How does a small protein grip a site that combines an exposed strand edge, a hydrophobic patch and scattered positive charges? The strand needs backbone hydrogen bonds, the patch needs side chains of matching shape, and the charges need partners or water. Here the target is a DUF4861 domain-containing protein from Bacteroidales, and the design is a 91-residue minibinder.

Target: MFKKEKDKSITPITEASSPTGTLYKNLHHHGPAFESELMAYRIYFDKKQTVDVYGKYHKQLELARSLWYPTDEQLAEGFGDDILRVSGSTGVGTLKGWNGKKAIHIEPVDNREARIIASGPLRTVVDMNSYGWLYNGKKIDLKSRYILYAGHRDAEVYNTFTGDTDSLIFCTGVQKIKDCEMDQNGKDRVAVWGTDFPVNDTIKYGKQTLGLAVDLRKAKCIKPAEDKANYLYLVEPDNNNQINYRITVCSHKETFGYHNSKDFFKYVRIWASRPCNLLEINY

Starting binder: GYVEPEAFFNEILEELRGVPFRVLFQGIDQEGLNVLEFKTAKGVFVRYELNPGLLRIAILPSEDAEATDEEVERLKRLLDRTARKVLRALQ

In silico complex, binder last:
């Protein structure tokens, strides 16, 4: 995570907060970013909190050098790039409010905070936190933790609420991509595969092909939903006041990955069928 | 209950000496948790979090892991049995 200074220099930071709820313009690449050898993600530091993606060509760590925006020389070396235009969507697996018709942003808030909790050799852990979110007449806190392990493309998402969430409904899912293919089980899984421009400058930059998916088996899913920008599921907090799930992405340009919708959707189905491998032992 | 973290992790590693793995971290992490992390030769990441009264073990095969689902399940059972054995011995 990088602060933009007045002299246009960039300062690395591990914590940032804003009582206005946004540092989108004050942070290089608009919020915290984290990577494995296979994939990179960022989270927008504003009301959207949208999870965005950086597609890799080769298995490697890149963000320390590219700072999310590789130079032409870095691209020629085989660096990845920004592959998705998220705008006002959920991107991949952003938790949002639900107004009965569409996903709604996380606003108003008393404060928003980002923290790099861990950046060790095996995993990165990033928190995006919203405090005093006024949602359907209730003030709640939302702490969203993202965990990405070495050798994985998928990330774990842990959303913990503080305050009264009774009768509150939330949503998450994947953004639509123009003319995309979609695969879902109608219960707790949705994936898309599509081709579109990753940025507004379509003269300078070509289209990118990618897949997005969510696995909501750990979440309390109510039903599938859809708005103009997204394929969604309605979700509610569990008995621990949490909404937890996994996200995954691939770029068509990966030398190691999936190059068509059939192979990506097959990967997603297998990925979303694997049992949870957490042991808890009281002593 | 309570066990000394260094003693616990050293006994875990001794009990698992027949499993081909590489230790990646042992100590106190950035959140103050007592942690042991290793990766098996077949690409399964294992992370222990030892808290007073509660041990958590995450078993996470990498995307290109050579371990089969059956091998992962066998590893999970081995880790469960081994952890319970060492906890009983050190309490």
């Amino acid at each position: 995570m990088f602060k933009k200074e007045k002299d246009k220099s960039i300062t690395p930071i591990t914590e940032a907060s804003s009582p206005t709820g946004t540092l989108y313009k004050n942070l290089h690449h608009h919020g915290p970013a984290f990577e494995s050898e296979l994939m990179a993600y960022r989270i927008y530091f504003d009301k959207k909190q949208t999870v965005d993606v950086y597609g890799k060509y080769h298995k490697q760590l890149e963000l320390a050098r590219s700072l999310w925006y590789p130079t032409d020389e870095q691209l020629a070396e085989g660096f990845g790039d920004d592959i998705l235009r998220v705008s006002g969507s959920t991107g991949v697996g952003t938790l949002k409010g639900w107004n009965g018709k569409k996903a709604i942003h996380i606003e108003p808030v008393d404060n928003r905070e980002a923290r790099i909790i861990a950046s060790g050799p095996l995993r990165t852990v990033v928190d995006m936190n919203s405090y005093g979110w006024l949602y359907n007449g209730k003030k709640i806190d939302l702490k969203s933790r993202y965990i990405l392990y070495a050798g994985h493309r998928d990330a774990e998402v842990y959303n913990t609420f503080t305050g009264d969430t009774d009768s509150l409904i939330f949503c998450t899912g994947v953004q639509k991509i123009k003319d995309c293919e979609m695969d879902q089980n109608g219960k707790d899984r949705v994936a898309v595969w599509g081709t579109d421009f990753p940025v507004n400058d379509t003269i300078k930059y070509g289209k990118q092909t990618l897949g997005l998916a969510v696995d909501l088996r750990k979440a309390k899913c109510i039903k599938p939903a859809e708005d103009k920008a997204n394929y969604l599921y309605l979700v509610e907090p569990d008995n621990n006041n949490q909404i937890n799930y996994r996200i995954t992405v691939c770029s068509h340009k990966e030398t190691f990955g999936y190059h068509n919708s059939k192979d990506f959707f097959k990967y997603v189905r297998i990925w979303a069928s694997r049992p949870c491998n957490l042991l808890e032992i009281n002593y | 209950g309570y066990v000394e973290p260094e003693a616990f992790f050293n006994e875990i590693l001794e009990e698992l000496r027949g499993v081909p793995f590489r230790v990646l971290f042992q100590g106190i992490d950035q959140e103050g948790l007592n942690v042991l992390e290793f990766k098996t030769a077949k690409g399964v990441f294992v992370r222990y979090e030892l808290n007073p009264g509660l041990l958590r073990i995450a078993i996470l095969p990498s995307e290109d892991a050579e371990a089969t689902d059956e091998e992962v399940e066998r590893l999970k059972r081995l880790l469960d049995r081994t952890a319970r054995k060492v906890l009983r011995a050190l309490q």

All structures and binding effects described here come from prediction, not measurement.

The binder's fourth strand pairs with the target's C-terminal stretch, from N277 to Y283. Below, target residues are always marked as such, and all others belong to the binder. Each mutant is made from and compared with the incumbent, the best design so far.

## Mutant 1: P61R and D80I

P61, in strand 4, makes a backbone hydrogen bond to target H152, while D80, in helix 2, grazes target L279 and I281. Would I regret ordering P61R with D80I? Not really; predicted binding is about the same, and the incumbent stays. R61 keeps the hydrogen bond but sits near the like charge of target R274, and I80 rests against target L279. Repulsion and added packing may cancel, or both may matter little.

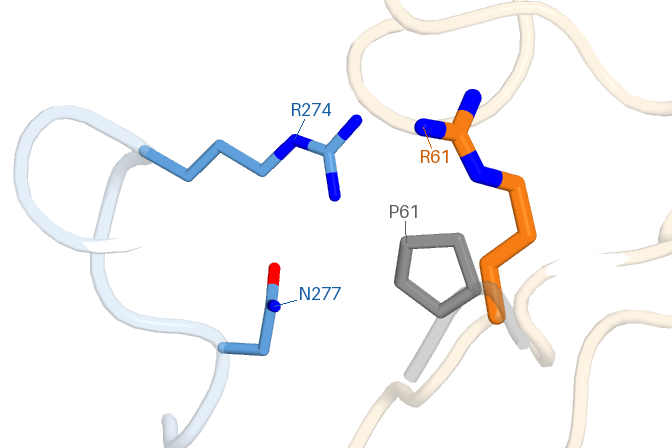
P61R near target R274 and N277, with the old side chain gray, the new one orange and target residues blue. In every panel, a dashed line is a polar contact in that particular model; the text counts only contacts that most of the models share.

## Mutant 2: L24I and E49D

L24, in strand 1, lies against target L122, and E49, in strand 3, just reaches target R123. Do L24I and E49D improve complementarity? No, predicted binding is far worse. I24 still meets target L122, while the shorter D49 has no lasting contact. These small changes do not explain so large a loss.

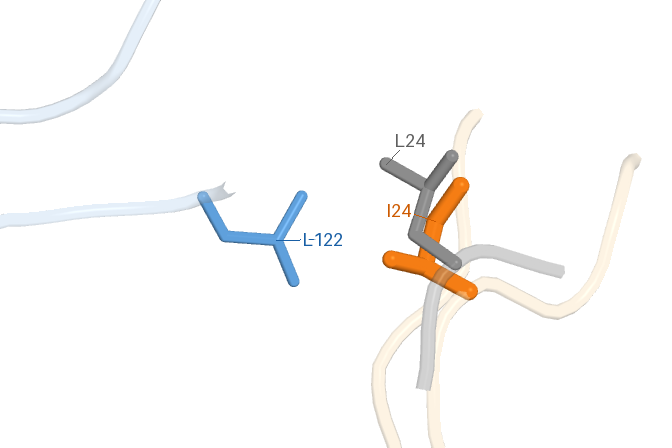
L24I beside target L122.

## Mutant 3: L55T

L55, in strand 4, pairs with the backbone of target I281 and packs against it. Does L55T compromise recognition? No, modelled recognition is essentially unaffected, and the incumbent stands. T55 keeps both interactions, while L54 and E73 pick up target N282 and P275, respectively. Threonine suits strands, which probably helps preserve the pairing.

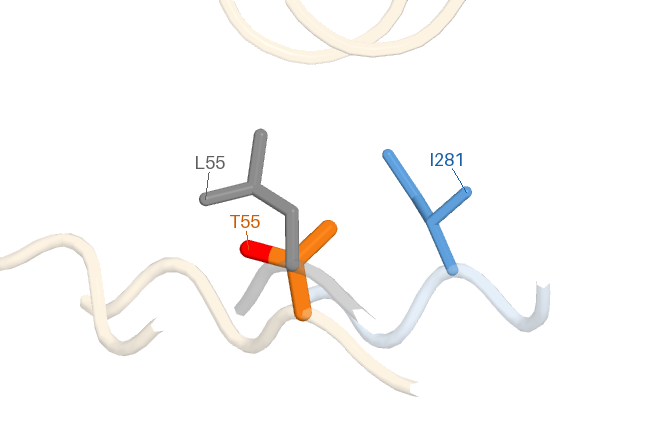
L55T beside target I281.

## Mutant 4: E31D and K76M

Loop residue E31 touches target I117 and forms a salt bridge with target R145. K76, in helix 2, hydrogen-bonds to the backbone of target C276 and leans on target L279. Do E31D and K76M weaken the interaction? Yes, it is predicted to be far weaker.

The shorter D31 loses the salt bridge, and M76 touches target C276 without the hydrogen bond. I59, P61 and S62 also lose contacts. Either missing polar interaction could be responsible, and this pair cannot separate them.

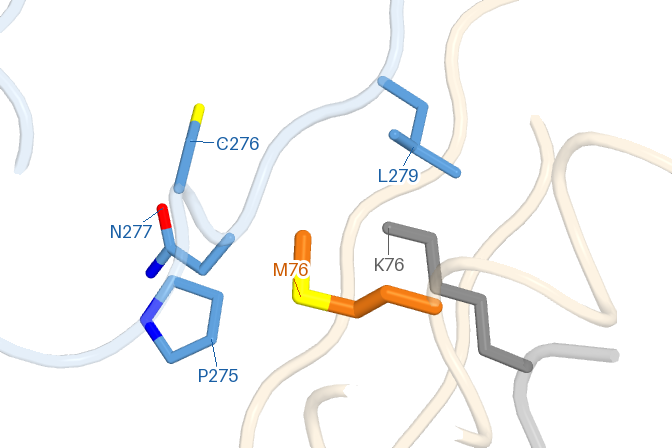
K76M among target P275, C276, N277 and L279.

## Mutant 5: N51S and G53L

N51, in strand 3, and G53, in the following loop, both make backbone hydrogen bonds to target Y283. What's the verdict on N51S with G53L? Neutral: computed binding hardly moves, and neither is kept. Both bonds survive, presumably because they do not rely on the side chains. Elsewhere, D69 gains a salt bridge to target R274.

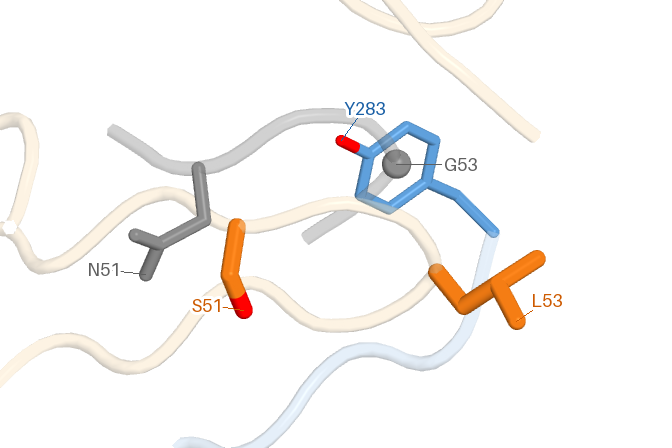
G53L and N51S near target Y283.

## Mutant 6: N51E

N51, with its backbone bond to target Y283, now changes alone. True or false: N51E would outperform the incumbent? False, the two are predicted to tie, so N51 stays. E51 makes the same bond, and the D69 salt bridge appears again. With serine and glutamate both tolerated, the backbone seems to do the work here.

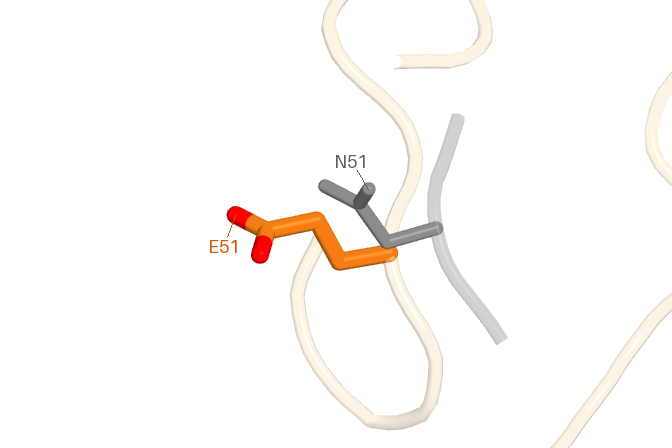
N51E, with no target residue close enough to draw.

## Mutant 7: E63R

Loop residue E63 nestles against target L38 and R153, forms a salt bridge with the latter, and bonds backbone to backbone with target G151. Would I regret ordering E63R? Probably; predicted binding gets worse. R63 gives up all these contacts and ends up near target K59, while S62 leaves target G151. A positive side chain is likely repelled from this basic corner.

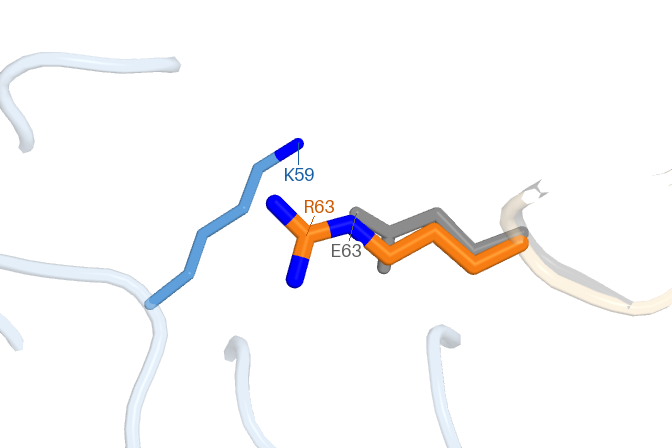
E63R near target K59, with the old binder laid onto the new pose.

## Mutant 8: L60F

L60, in strand 4, sits against target Y149. Does L60F improve complementarity? No, modelled binding worsens. F60 keeps that contact and also reaches target L122, while Q30 loses its hydrogen bond to target A118. The contacts offer no clear explanation, though the larger ring may fit awkwardly.

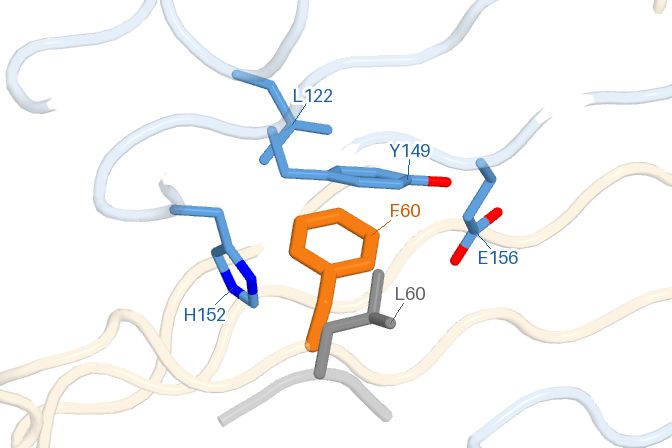
L60F with target L122, Y149, H152 and E156.

## Mutant 9: E63D

E63 engages target L38, G151 and R153. Does shortening it with E63D compromise recognition? No, predicted recognition is about the same, and the incumbent remains. D63 retains the salt bridge, the backbone bond and the contact with target L38. Set beside E63R, this suggests that charge matters more than length here.

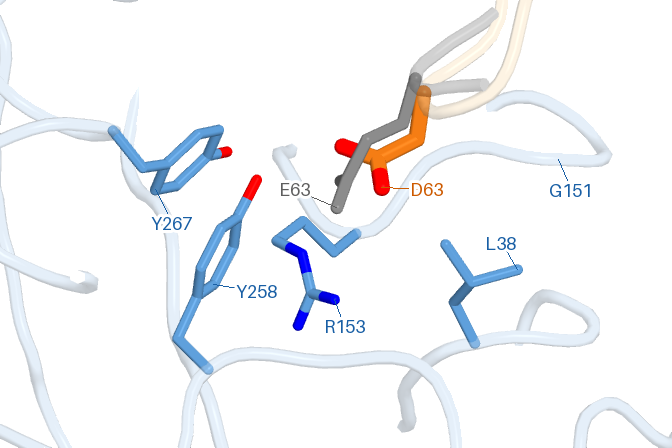
E63D with target L38, G151, R153, Y258 and Y267.

## Mutant 10: E49W and K76L

E49 only brushes target R123, whereas K76 bonds to the backbone of target C276 and contacts target L279. Do E49W and K76L weaken the interaction? Yes, the predicted loss is large.

W49 scarcely reaches target L278. L76 lies against target N277 and L279, but its side chain cannot donate a hydrogen bond, and several contacts shift elsewhere. Both mutants lacking K76 fare badly, which hints that its amine matters. However, so do both lacking E49, and neither position is tested alone.

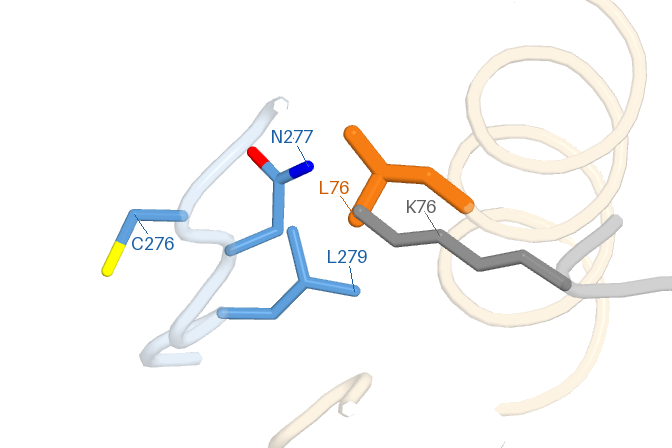
K76L near target C276, N277 and L279.

## Mutant 11: Q30W

Loop residue Q30 hydrogen-bonds to the backbone of target A118. What's the verdict on Q30W? Unfavourable, with weaker binding expected. W30 trades the bond for packing against target I117 and A118. That bond also disappears in several neutral mutants, so the bulk of tryptophan may be the greater problem.

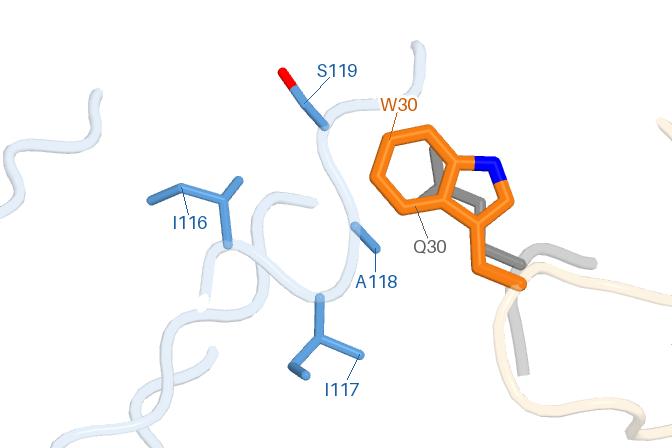
Q30W alongside target I116, I117, A118 and S119.

## Mutant 12: F45I

F45, in strand 3, spans target L122 and Y149. True or false: F45I would outperform the incumbent? False, it is predicted to bind far less well. I45 holds on to target L122 but no longer reaches target Y149. A short, branched side chain probably cannot cover this hydrophobic patch as a flat ring does.

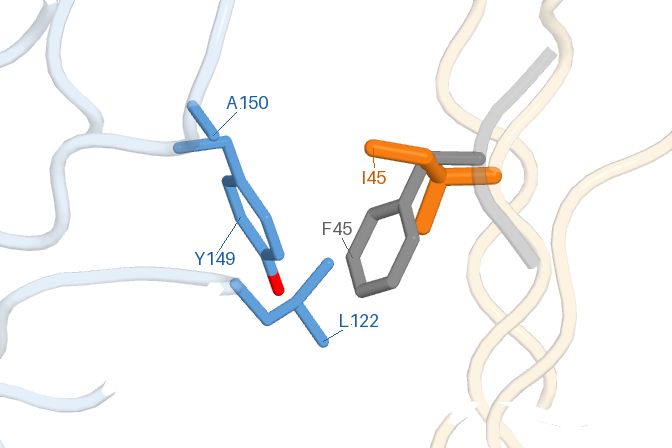
F45I with target L122, Y149 and A150.

## Mutant 13: A58Y

A58, in strand 4, makes only glancing contact with target N277 and L278. Would I regret ordering A58Y? No, it improves predicted binding, and this mutant becomes the incumbent. Y58 and R56 now both pack against target L278, and D29 and E31 gain salt bridges to target R123. The ring plausibly fills space that alanine leaves empty beside the paired strands, and the new charge pairs may help too.

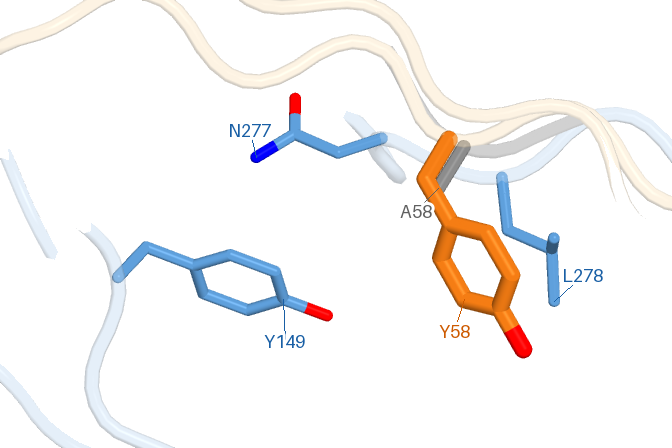
A58Y with target Y149, N277 and L278.

## Mutant 14: F25E

F25, in strand 1, has no persistent contact with the target. Does F25E make the binder a better match? Yes, computed binding improves, and F25E joins A58Y in the incumbent.

E25 makes no persistent contact either. The salt bridge from D69 to target R274 returns, but it also occurs in mutants that bring no gain, so the contacts do not explain this result. Added negative charge may suit a site rich in arginine.

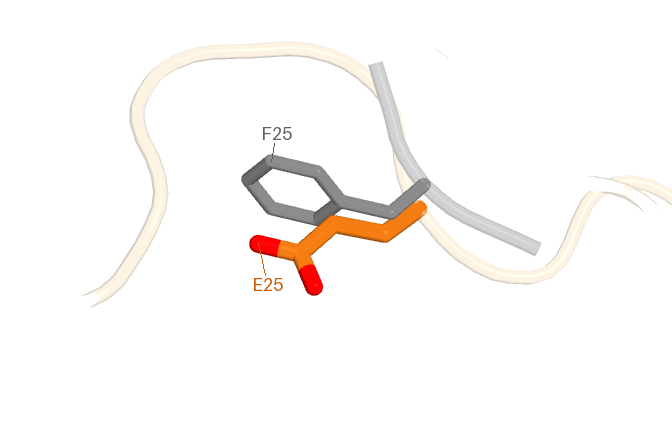
F25E, with no target residue near enough to show.

## Mutant 15: L54P and E63D

L54, in strand 4, skims target residues E280 to Y283, and E63 holds target L38, G151 and R153. Do L54P and E63D compromise recognition? No, modelled recognition is about the same, and neither is carried forward. D63 preserves the glutamate's contacts. P54 settles against target N282, while G53 loses its backbone bond to target Y283, so gains and losses may balance.

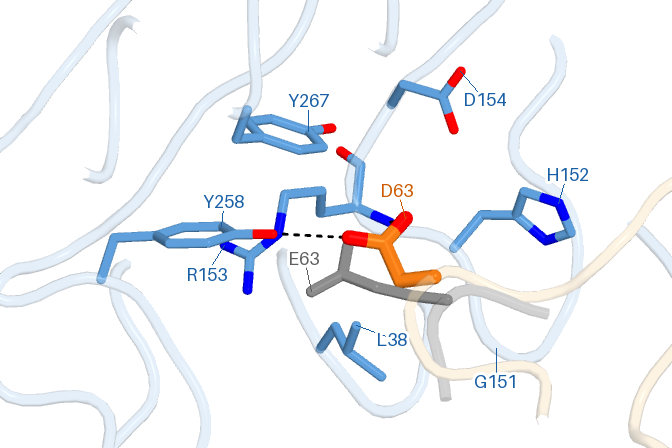
E63D among target residues including L38, G151 and R153.

## Mutant 16: F45Y and S62A

In the incumbent, F45 rests on target L122 and A150, and loop residue S62 touches target G151. Do F45Y and S62A weaken the interaction? No, it is predicted to tighten, and both are kept. Y45 and A62 have the same partners as before, and L24 gains contact with target P121. Tyrosine preserves the ring and alanine is less polar than serine, but the cause is unclear, and neither substitution can take the credit alone.

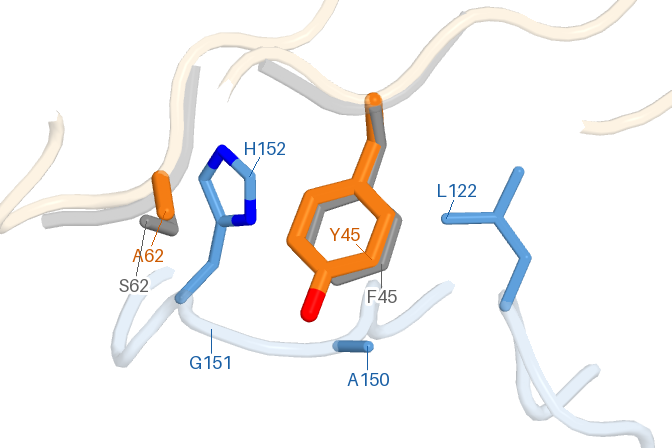
F45Y and S62A with target L122, A150, G151 and H152.

## What this target wants

The best design overall carries F25E, F45Y, A58Y and S62A. It is predicted to bind far better than the start, with a confidently modelled interface.

Final binder: GYVEPEAFFNEILEELRGVPFRVLEQGIDQEGLNVLEFKTAKGVYVRYELNPGLLRIYILPAEDAEATDEEVERLKRLLDRTARKVLRALQ

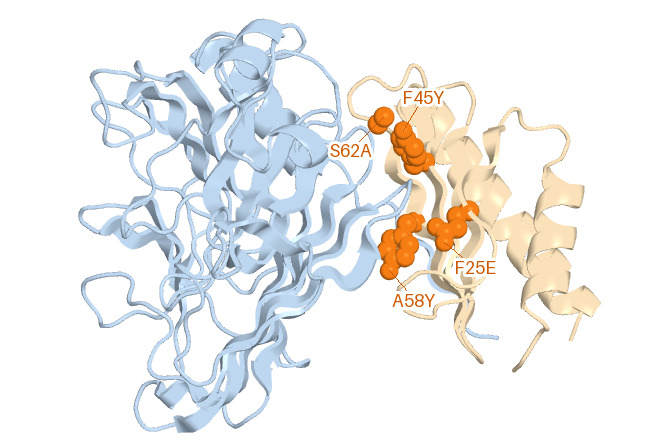
The final complex, with the target pale blue, the binder pale orange and side chains that differ from the start as orange spheres.

The predictions favour a binder whose backbone at positions 55, 57 and 59 pairs with target I281, L279 and N277. Around that pairing, they favour tyrosine at 58 against target L278, an aromatic ring at 45 over target L122, and leucine at 60 against target Y149. Tyrosine at 45 with alanine at 62 does best, while positions 51 and 53 to 55 tolerate the substitutions tried.

They also favour acids facing the target's arginines: glutamate or aspartate at 63 for target R153, with D29 and E31 serving target R123 and E31 also reaching target R145. Glutamate at 25 helps without steady contact.

The models argue against arginine at 63, isoleucine at 45, phenylalanine at 60 and tryptophan at 30. Keeping L24, E31, E49 and K76 is prudent, although the evidence for each comes only from paired substitutions.